The site on the ribonuclease P/MRP protein subunit POP5 from Cunninghamellaceae poses a problem of mixed chemistry. Its helices and strands present aromatic and aliphatic side chains beside polar and charged ones, so a binder has to cover oily surface without stranding groups that need a hydrogen-bond partner. The binder here is a 125-residue nanobody, numbered sequentially along its chain rather than by an antibody scheme. All structures and binding changes come from computation, and none from the lab.

Target sequence: MVRYKCRWILFELVQDPVLQNDEPVDHNTPIELNEQMIQRSLREVILTTFGDYGAGLLRGSHVKWYNPETGAGILRTPRDHDDMLLSALFFVKQIESIPCSFRFLQVSGTLVFIQKAAIERDRSLYLREQARLEQLGRYPHCNSPHKNV

Starting nanobody: QVQLQESGGGLVQAGGSLRLSCAASGRILLIRAMGWFRQAPGKEREFVATIDWSGGGTYYTDSVKGRFTISRDNAKNTVYLQMNSLKPDDTAVYYCAASLLSYYDKTEPEFVLYWGQGTQVTVSS

The two are predicted to dock like this:
């Protein structure tokens, strides 16, 4: 059996007030994207940036997990060309007309490490949001839906 | 920091049934799928069955289809494997497994994030 050699990349999608008409905008809501939308953008960026040549080299690049509540995601790419993919994604300013950018958090050949990093990042964000809501009186302290994060 | 605790293994005659349980505890909110692998002496760990949180979808390796049923109880954070019509070839240590990834990608052990300790299932002739 031939094992597939790849890189696992933990990324986040961020919205920045500067990206929206030079006016500060409060972005307390999750980005309205899913895995399929991100995957289509990934494929489009590869083709637009590198053409058929890059599509061949980056064959098998896939978004494998995305949490729309936190904007965290995991993608897989061929080991030898991860730098090409990351370079192209760095300049993305929108996905399917939704303003956002990629921020790359960690790259590893080991999926277990990437999964643990994603969990820990999301747990930290849930706990911070829970604390914020408790200060505003919107959230019961002991019965939080994020208690098991 | 998810703990997986299996139970329900044991010795059973061919044609018999067993039900395995796996209780998950700890930071389980982000787990997308749970399932079972097994390892017979001298063999590699192989996929048996998985159940996905997002649609309740199940998937089975071919050798157990129609005989094994995976299910879950979300209130107890527990996954079950009902094993019917057991054969001597089903003899193995059965491991509970959990992953962030969907069930489609989890037939390979490398996609598993957390493993249980394993429970022995022995099927006699």
């Amino acid at each position: 059996m031939v094992r597939y050699k790849c890189r696992w990349i933990l990324f986040e999608l961020v919205q920045d007030p500067v990206l929206q008409n030079d006016e500060p905008v409060d972005h307390n809501t999750p980005i309205e994207l899913n895995e399929q939308m991100i995957q289509r953008s990934l494929r489009e960026v590869i083709l637009t940036t590198f053409g058929d040549y890059g599509a061949g080299l980056l064959r098998g690049s896939h978004v494998k997990w995305y949490n729309p509540e936190t904007g965290a995601g995991i993608l897989r790419t061929p080991r030898d060309h991860d730098d090409m993919l990351l370079s192209a994604l760095f300049f993305v300013k929108q996905i399917e007309s939704i303003p956002c950018s990629f921020r790359f958090l960690q790259v590893s050949g080991t999926l277990v490490f990437i999964q643990k990093a994603a969990i820990e990042r999301d747990r930290s964000l849930y706990l911070r949001e829970q604390a914020r809501l408790e200060q505003l009186g919107r959230y019961p302290h002991c019965n939080s839906p994020h208690k098991n994060v | 920091q998810v703990q997986l605790q299996e139970s329900g293994g044991g010795l059973v005659q061919a044609g018999g049934s067993l039900r395995l349980s796996c209780a998950a505890s700890g930071r389980i909110l982000l787990i997308r799928a749970m399932g079972w692998f097994r390892q017979a002496p001298g063999k590699e760990r192989e996929f048996v069955a998985t159940i996905d949180w997002s649609g309740g979808g199940t998937y089975y390796t071919d050798s157990v289809k129609g005989r094994f049923t995976i299910s879950r109880d979300n209130a107890k954070n527990t996954v079950y494997l009902q094993m019917n019509s057991l054969k001597p070839d089903d003899t193995a240590v059965y491991y509970c497994a959990a992953s962030l990834l969907s069930y489609y990608d989890k037939t390979e052990p490398e996609f598993v994030l957390y493993w249980g300790q394993g429970t022995q299932v022995t099927v006699s002739s």

The nanobody meets the target through its CDR1 and CDR3 loops. Each variant is made from, and compared with, the best design so far, called the template. Substituted residues are always the binder's, and the residues they touch are the target's.

## Variant 1

Ile28 to Val in CDR1 accompanies Phe111 to Leu in CDR3. Ile28 rests against the target's Asn148, while Phe111 lies on the target's Trp8 and Leu111 and hydrogen-bonds through its backbone to Gln115. In this variant, predicted recognition of the target is far poorer. No reliable binding mode emerges. Both side chains shrink, so lost packing is a plausible cause, and the starting design remains the template.

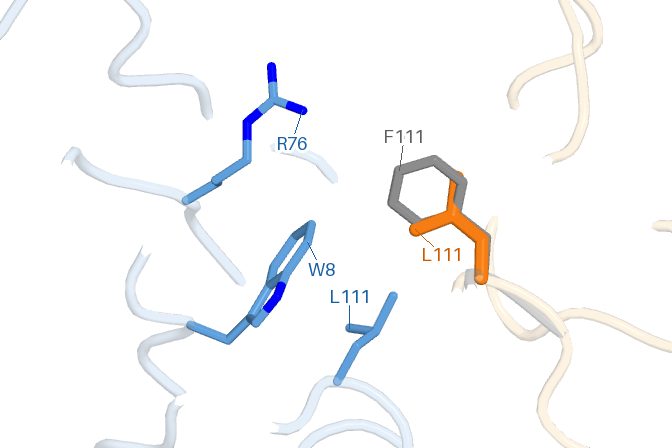
Phe111 to Leu is overlaid on the template's pose near target Trp8, Arg76 and Leu111, with the old side chain gray, the new one orange and target residues blue. In every panel, a dashed line is a polar contact in that particular model; only those that persist from model to model count as bonds in the text.

## Variant 2

Three CDR3 positions change: Leu100 to Tyr, Glu110 to Tyr and Leu113 to Gln. Leu100 sits against Trp65, Gln115 and Ile119, Glu110 grazes Arg3 and the target's Leu111, and Leu113 lies along Gln115 and Lys116. The substitutions make predicted binding much weaker. The model cannot place the binder with confidence. Tyrosine may crowd the space at 100, and glutamine offers less nonpolar surface at 113.

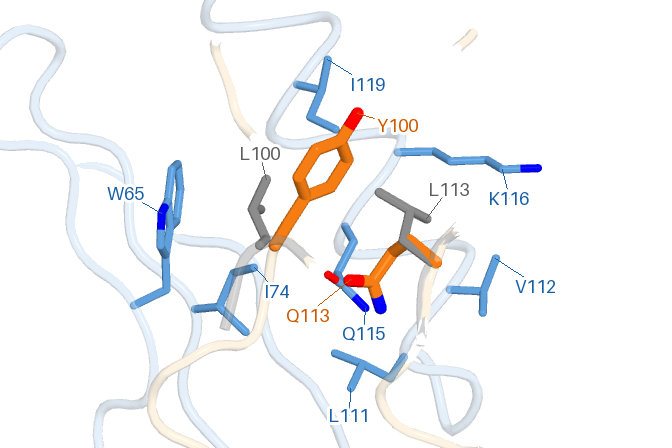
Leu100 to Tyr and Leu113 to Gln are overlaid on the template's pose near target Trp65, Gln115, Lys116 and Ile119.

## Variant 3

Leu29 to Tyr is paired with Ser99 to Gln. Leu29 contacts Tyr126 and Val149, and Ser99 hydrogen-bonds to Gln115. So edited, the binder is expected to bind much less strongly. Its placement is uncertain. Glutamine can still form hydrogen bonds, but its longer reach may not suit a gap that serine spans.

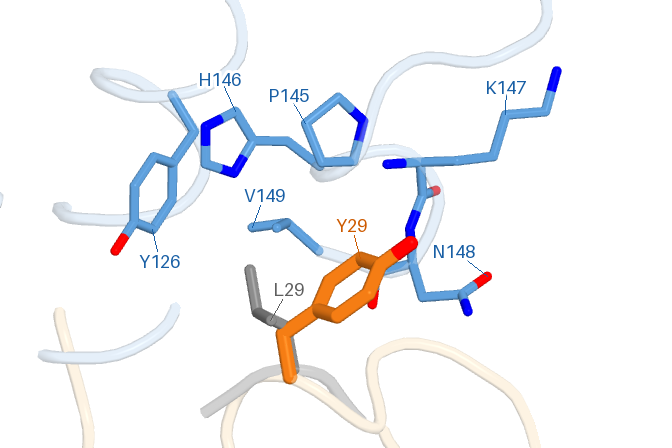
Leu29 to Tyr is overlaid on the template's pose near target Tyr126, Asn148 and Val149.

## Variant 4

CDR1 takes Leu29 to Ser, Leu30 to Gly and Arg32 to Phe. Leu29 touches Tyr126 and Val149, Leu30 touches Ile119 and Asp122, and Arg32 lies against Trp65. Predicted affinity after these substitutions is improved.

The binder shifts, leaving Ser29 and Gly30 in only glancing contact and Phe32 against Ile119. Its Ile31 gains Trp65 and Asn67, and its Leu101 also reaches Trp65. In exchange, Arg27 leaves Val149, Phe111 leaves Trp8, and Ser99 loses its hydrogen bond. A less bulky, more flexible loop may settle better around Trp65, although no single substitution can take the credit. All three carry forward in the new template.

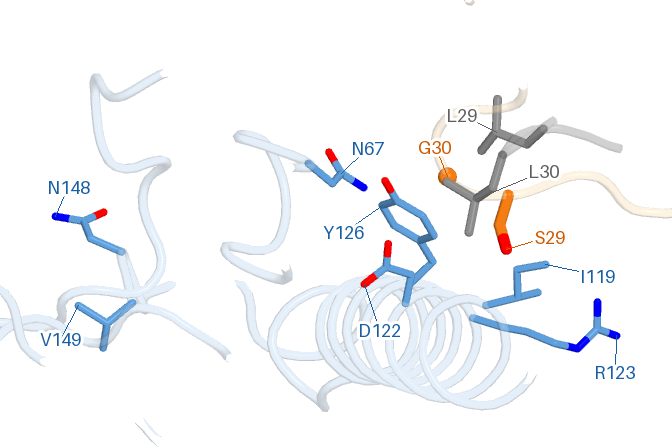
Leu29 to Ser and Leu30 to Gly are shown near target Asn67, Ile119, Asp122 and Tyr126.

## Variant 5

Phe32 to Lys comes with Gly57 to Asp in CDR2. Phe32 rests on Ile119, and Gly57 has no lasting target contact. The pair leaves the nanobody a much weaker binder in the prediction. No dependable pose is found, so contacts cannot show which new charge matters. Variant 4 stays the template.

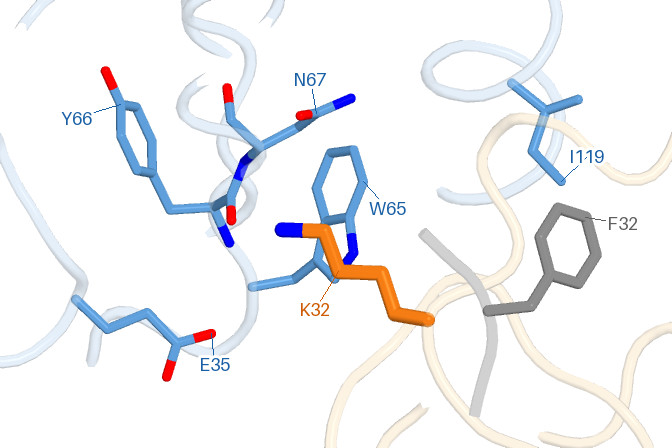
Phe32 to Lys is overlaid on the template's pose near target Glu35, Trp65 and Ile119.

## Variant 6

The substitutions are Ser29 to Tyr, Ile31 to Leu and Leu100 to Val. Ser29 brushes Ile119 and Asp122. Ile31 contacts Trp65 and Asn67, with a backbone hydrogen bond to the former, and Leu100 contacts Trp65, Gln115 and Ile119. The variant is predicted to bind far worse. It has no well-defined position on the target. The changes at 31 and 100 keep the chemistry but alter the branching, so shape may matter around Trp65, though Tyr29 could also be responsible.

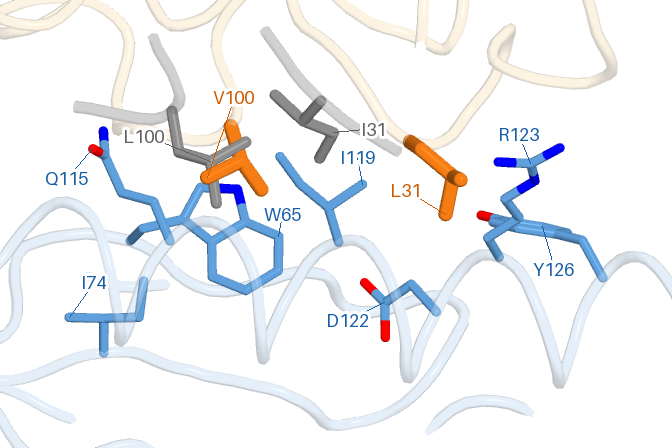
Leu100 to Val and Ile31 to Leu are shown near target Trp65, Ile74, Gln115 and Ile119.

## Variant 7

Ser29 to Glu, Ser99 to Glu and Leu113 to Tyr are made together. Ser29 lightly touches Ile119 and Asp122, Ser99 lightly touches Gln115, and Leu113 covers Val112, Gln115 and Lys116. Modelled recognition of the target is far poorer. The pose is unresolved. Glu29 could be repelled by Asp122, and the larger residues at 99 and 113 may crowd the target helix.

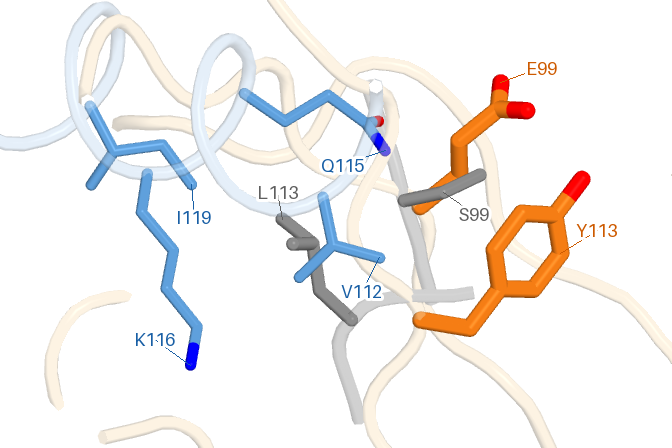
Leu113 to Tyr and Ser99 to Glu are overlaid on the template's pose near target Val112, Gln115 and Lys116.

## Variant 8

Ile28 to Thr joins Phe32 to Lys. Ile28 now has no regular target contact, and Phe32 lies on Ile119. These substitutions make computed binding much weaker. The binder moves, with Lys32 against Trp65 and Thr28 still unengaged. Ser99 regains its hydrogen bond to Gln115, but Leu101 loses its backbone bond to that residue, and Ile31 stops packing against Trp65 and Asn67. The new contacts apparently fail to repay those losses.

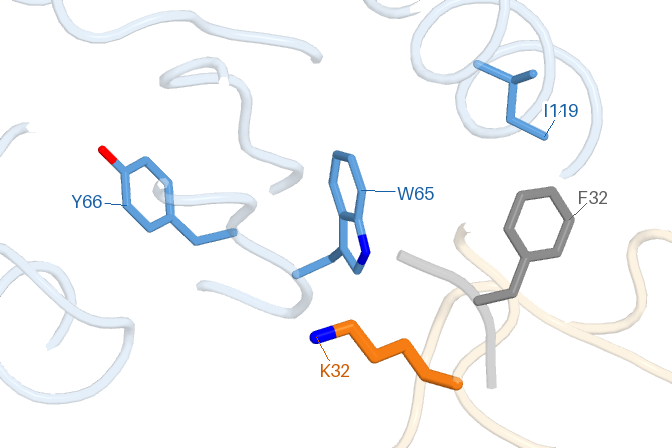
Phe32 to Lys is shown near target Trp65, Tyr66 and Ile119.

## Variant 9

Phe32 to Leu and Phe111 to Leu replace two rings. Phe32 touches Ile119, and Phe111 touches the target's Leu111 while its backbone bonds to Gln115. With these changes, the binder is expected to bind much less strongly. No trustworthy pose results. Leucine at binder position 111 also features in variant 1, which casts suspicion on it without isolating it.

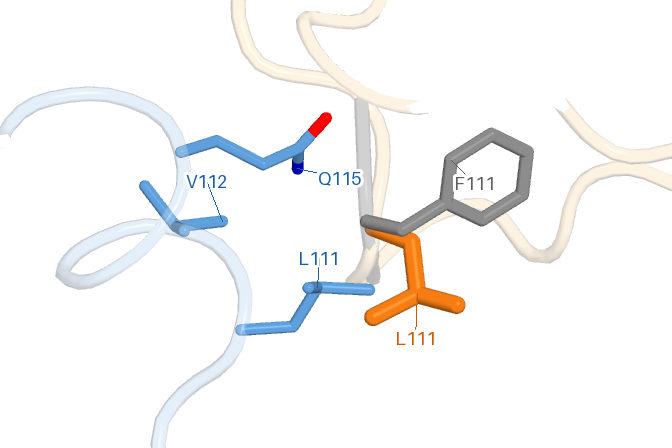
Phe111 to Leu is overlaid on the template's pose near target Leu111, Val112 and Gln115.

## Variant 10

Ile28 to Thr, Phe32 to Lys and Gly57 to Asp are combined. Of the old residues, only Phe32 holds a steady contact, with Ile119. Predicted affinity is greatly reduced. In a shifted pose, Lys32 forms a salt bridge with Glu35, while Thr28 and Asp57 stay clear of the target. Ser99, Ile31 and Leu101 gain and lose the same contacts as in variant 8. The salt bridge alone thus seems insufficient to improve binding.

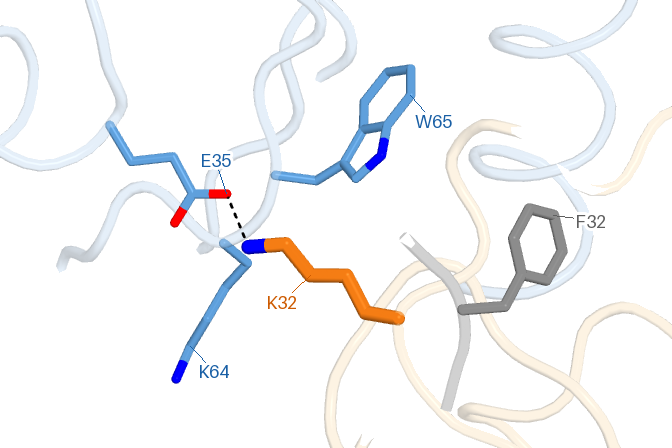
Phe32 to Lys is shown near target Glu35, Lys64 and Trp65, with the old binder overlaid on the new pose.

## Variant 11

Leu100 to Phe is paired with Tyr104 to Gly. Leu100 fits against Trp65, Gln115 and Ile119, and Tyr104 covers the target's Trp8 and Leu111. The pair yields a much weaker predicted binder. The model settles on no pose. A ring may be too broad at 100, while glycine removes packing and may loosen CDR3.

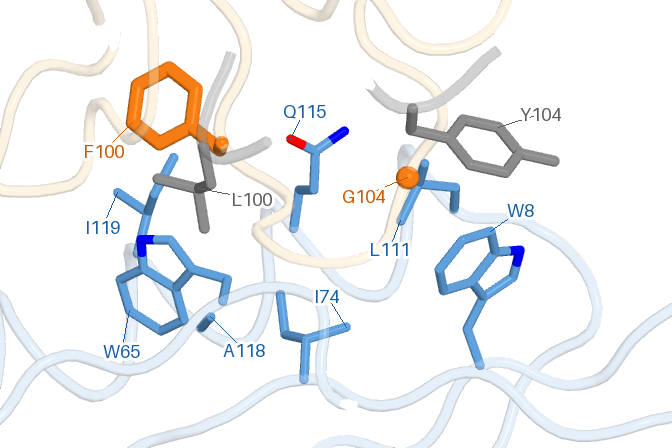
Leu100 to Phe and Tyr104 to Gly are overlaid on the template's pose near target Trp8, Trp65, Leu111 and Ile119.

## Variant 12

Gly30 to Leu restores a starting residue, alongside Tyr104 to Asn. Gly30 skims Asn67 and Tyr126, and Tyr104 rests on the target's Trp8 and Leu111. The variant is predicted to bind worse. The pose shifts, and neither new side chain holds a contact. Phe111 reaches Trp8 and Ser99 bonds to Gln115, but Ile31 leaves Asn67 and Leu101 loses its backbone bond to Gln115. Phe111 may only partly replace the tyrosine's packing.

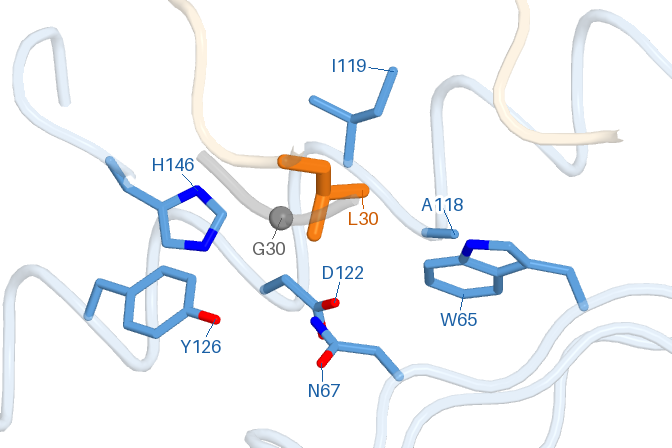
Gly30 to Leu is shown near target Trp65, Asn67, Ile119 and Tyr126.

## Variant 13

Phe32 to Lys is combined with Lys106 to Met in CDR3. Phe32 contacts Ile119, and Lys106 has no persistent partner. In this variant, predicted recognition of the target is better.

The binder shifts, and Lys32 forms a salt bridge with Glu35, hydrogen-bonds to the backbone of Lys64 and lies along Trp65. Lysine suits such a spot because its hydrocarbon chain can cover a ring while its charged tip reaches polar partners. The Gly30 backbone bonds to Trp65 and Ser99 bonds to Gln115, although Ile31 gives up its packing and Leu101 leaves Trp65.

Lys32 also appears in variants 5, 8 and 10, so its value seems to depend on the accompanying substitutions. Met106 makes no steady contact, and the contacts do not explain its role. Both carry forward in the new template.

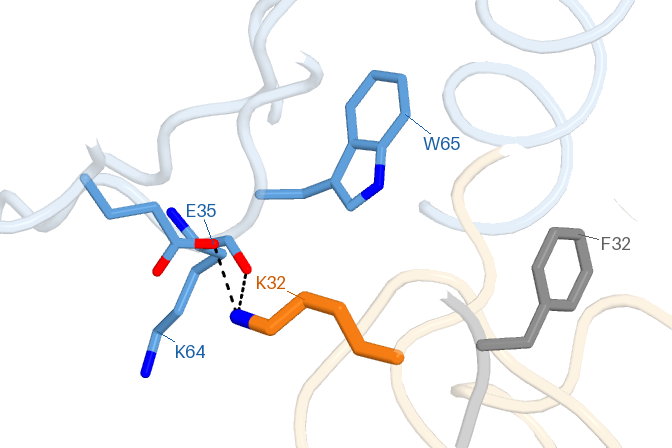
Phe32 to Lys is shown beside target Glu35, Lys64 and Trp65, with the old binder overlaid on the new pose.

## Variant 14

CDR3 takes Ser99 to Ala, Leu100 to Ile and Glu110 to Thr. Ser99 bonds to Gln115, Leu100 contacts Trp65, Gln115 and Ile119, and Glu110 grazes the target's Leu111 and Val112. The changes make predicted binding much weaker. Placement becomes unreliable. Alanine lacks the serine hydroxyl, and isoleucine branches closer to the backbone, which may disturb the bond from the backbone of residue 100 to Gln115.

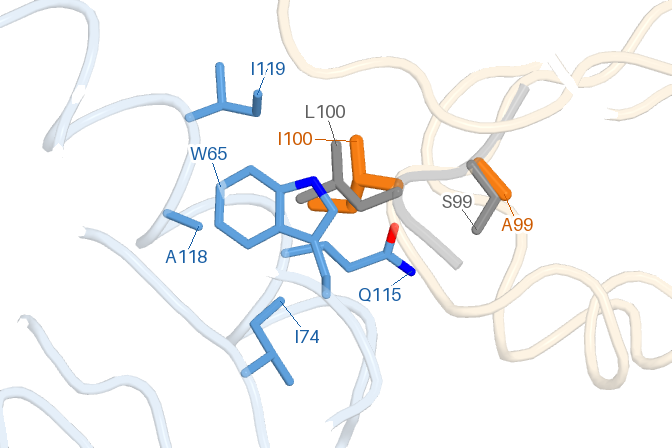
Leu100 to Ile and Ser99 to Ala are overlaid on the template's pose near target Trp65, Gln115 and Ile119.

## Variant 15

The substitutions are Lys32 to Arg, Phe111 to Asp and Leu113 to Ala. Lys32 engages Glu35, Lys64 and Trp65, Phe111 contacts the target's Leu111 and Gln115, and Leu113 covers Gln115, Lys116 and Ile119. So edited, the binder is expected to bind less strongly.

Arg32 stays on Trp65 and bonds to the Tyr66 backbone, but lacks the Glu35 salt bridge. Asp111 keeps the backbone bond to Gln115 and pairs with Arg3. Ala113 touches only Gln115, the binder's Tyr114 takes over Lys116 and Ile119, and Leu101 leaves Lys64. These replacement contacts may limit the damage, but variant 13 stays the template.

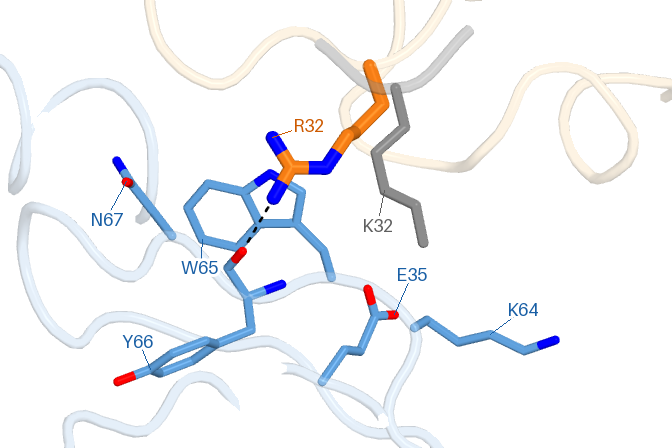
Lys32 to Arg is shown near target Glu35, Lys64, Trp65 and Tyr66.

## Variant 16

Ser29 to Arg, Ser99 to His and Leu101 to Ile come together. Ser29 brushes Ile119, Ser99 bonds to Gln115, and Leu101 sits among the target's Trp8, Lys64 and Leu111. Computed affinity is greatly reduced. No convincing pose remains. Added bulk at either serine, or altered branching at 101, could spoil the fit.

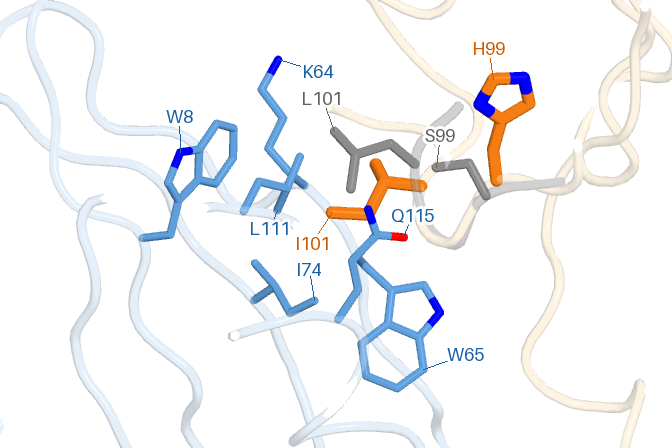
Leu101 to Ile and Ser99 to His are overlaid on the template's pose near target Trp8, Lys64, Leu111 and Gln115.

## Variant 17

Leu100 to Ile and Leu101 to Trp alter adjacent residues. The first leucine faces Trp65, Gln115 and Ile119, and the second faces the target's Trp8, Lys64 and Leu111. The result is a much weaker predicted binder. Its position is uncertain. Both replacements are hydrophobic, which suggests that size and shape count here as well.

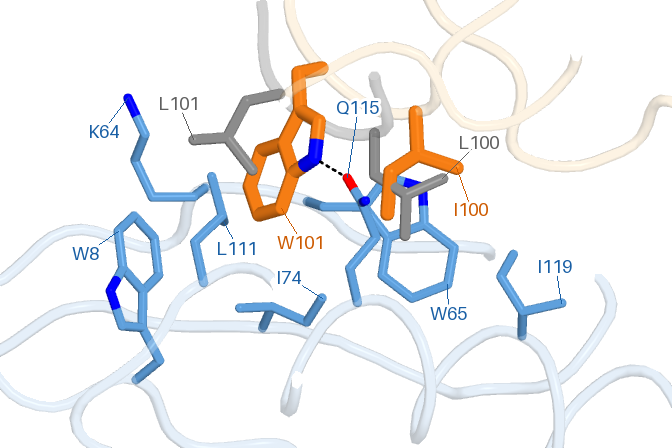
Leu101 to Trp and Leu100 to Ile are shown near target Trp8, Lys64, Trp65 and Ile119.

## Variant 18

Lys32 to Asp accompanies Leu101 to Ser. Lys32 engages Glu35, Lys64 and Trp65, and Leu101 contacts the target's Trp8, Lys64 and Leu111. The variant is predicted to bind far worse. The model finds no secure placement. Aspartate would face the like charge of Glu35, and serine would leave nonpolar surface uncovered.

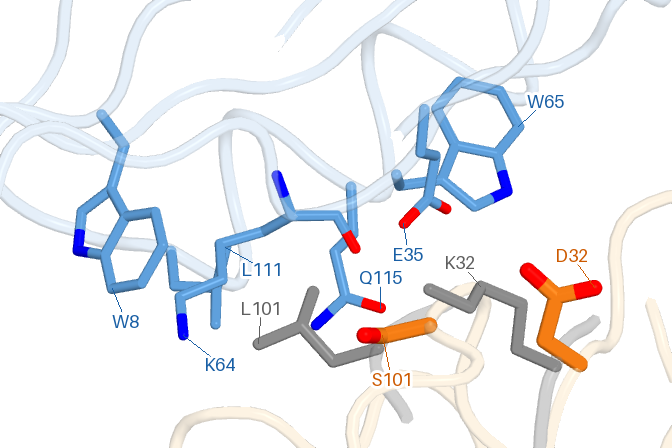
Leu101 to Ser and Lys32 to Asp are overlaid on the template's pose near target Trp8, Glu35, Lys64 and Trp65.

## The resulting design

Variant 13 is the best design overall, with a confidently modelled interface and far better predicted binding than the start. Its net changes are Leu29 to Ser, Leu30 to Gly, Arg32 to Lys and Lys106 to Met.

Final nanobody: QVQLQESGGGLVQAGGSLRLSCAASGRISGIKAMGWFRQAPGKEREFVATIDWSGGGTYYTDSVKGRFTISRDNAKNTVYLQMNSLKPDDTAVYYCAASLLSYYDMTEPEFVLYWGQGTQVTVSS

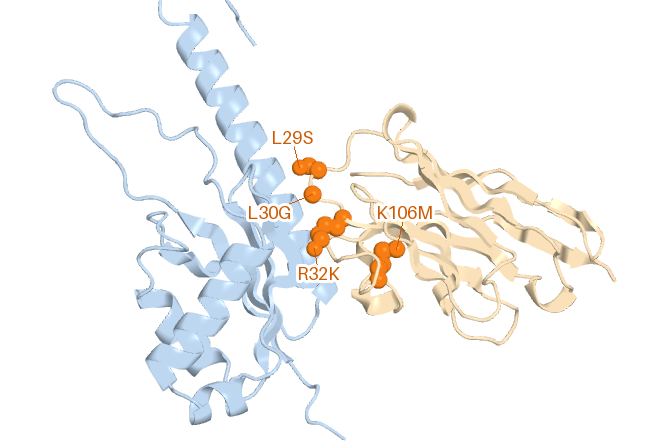
The whole final complex shows the target in pale blue, the binder in pale orange and the side chains that differ from the start as orange spheres.

## What the target asks of a binder

The predictions favor a CDR3 with leucines at 100 and 101, the first against the target's Trp65 and Ile119 and the second against its Trp8, Lys64 and Leu111. The binder's Phe111 and Leu113 extend this nonpolar cover along the target helix. The target's Gln115 is the polar anchor, bonding to Ser99 and to the backbone at binder positions 100 and 111, while the binder's Asp105 pairs with the target's Lys64.

In CDR1, the predictions favor small residues at 29 and 30, with the Gly30 backbone bonded to the target's Trp65. They favor lysine at 32, reaching the target's Glu35, but only in the variant that also carries Met106.

They disfavor variants that enlarge Ser29 or Ser99, put an acid at 32, remove the ring of Tyr104, or replace Phe111 or the leucines at 100, 101 and 113, even with similar side chains. Because every variant carries several substitutions, these preferences are inferences from combinations.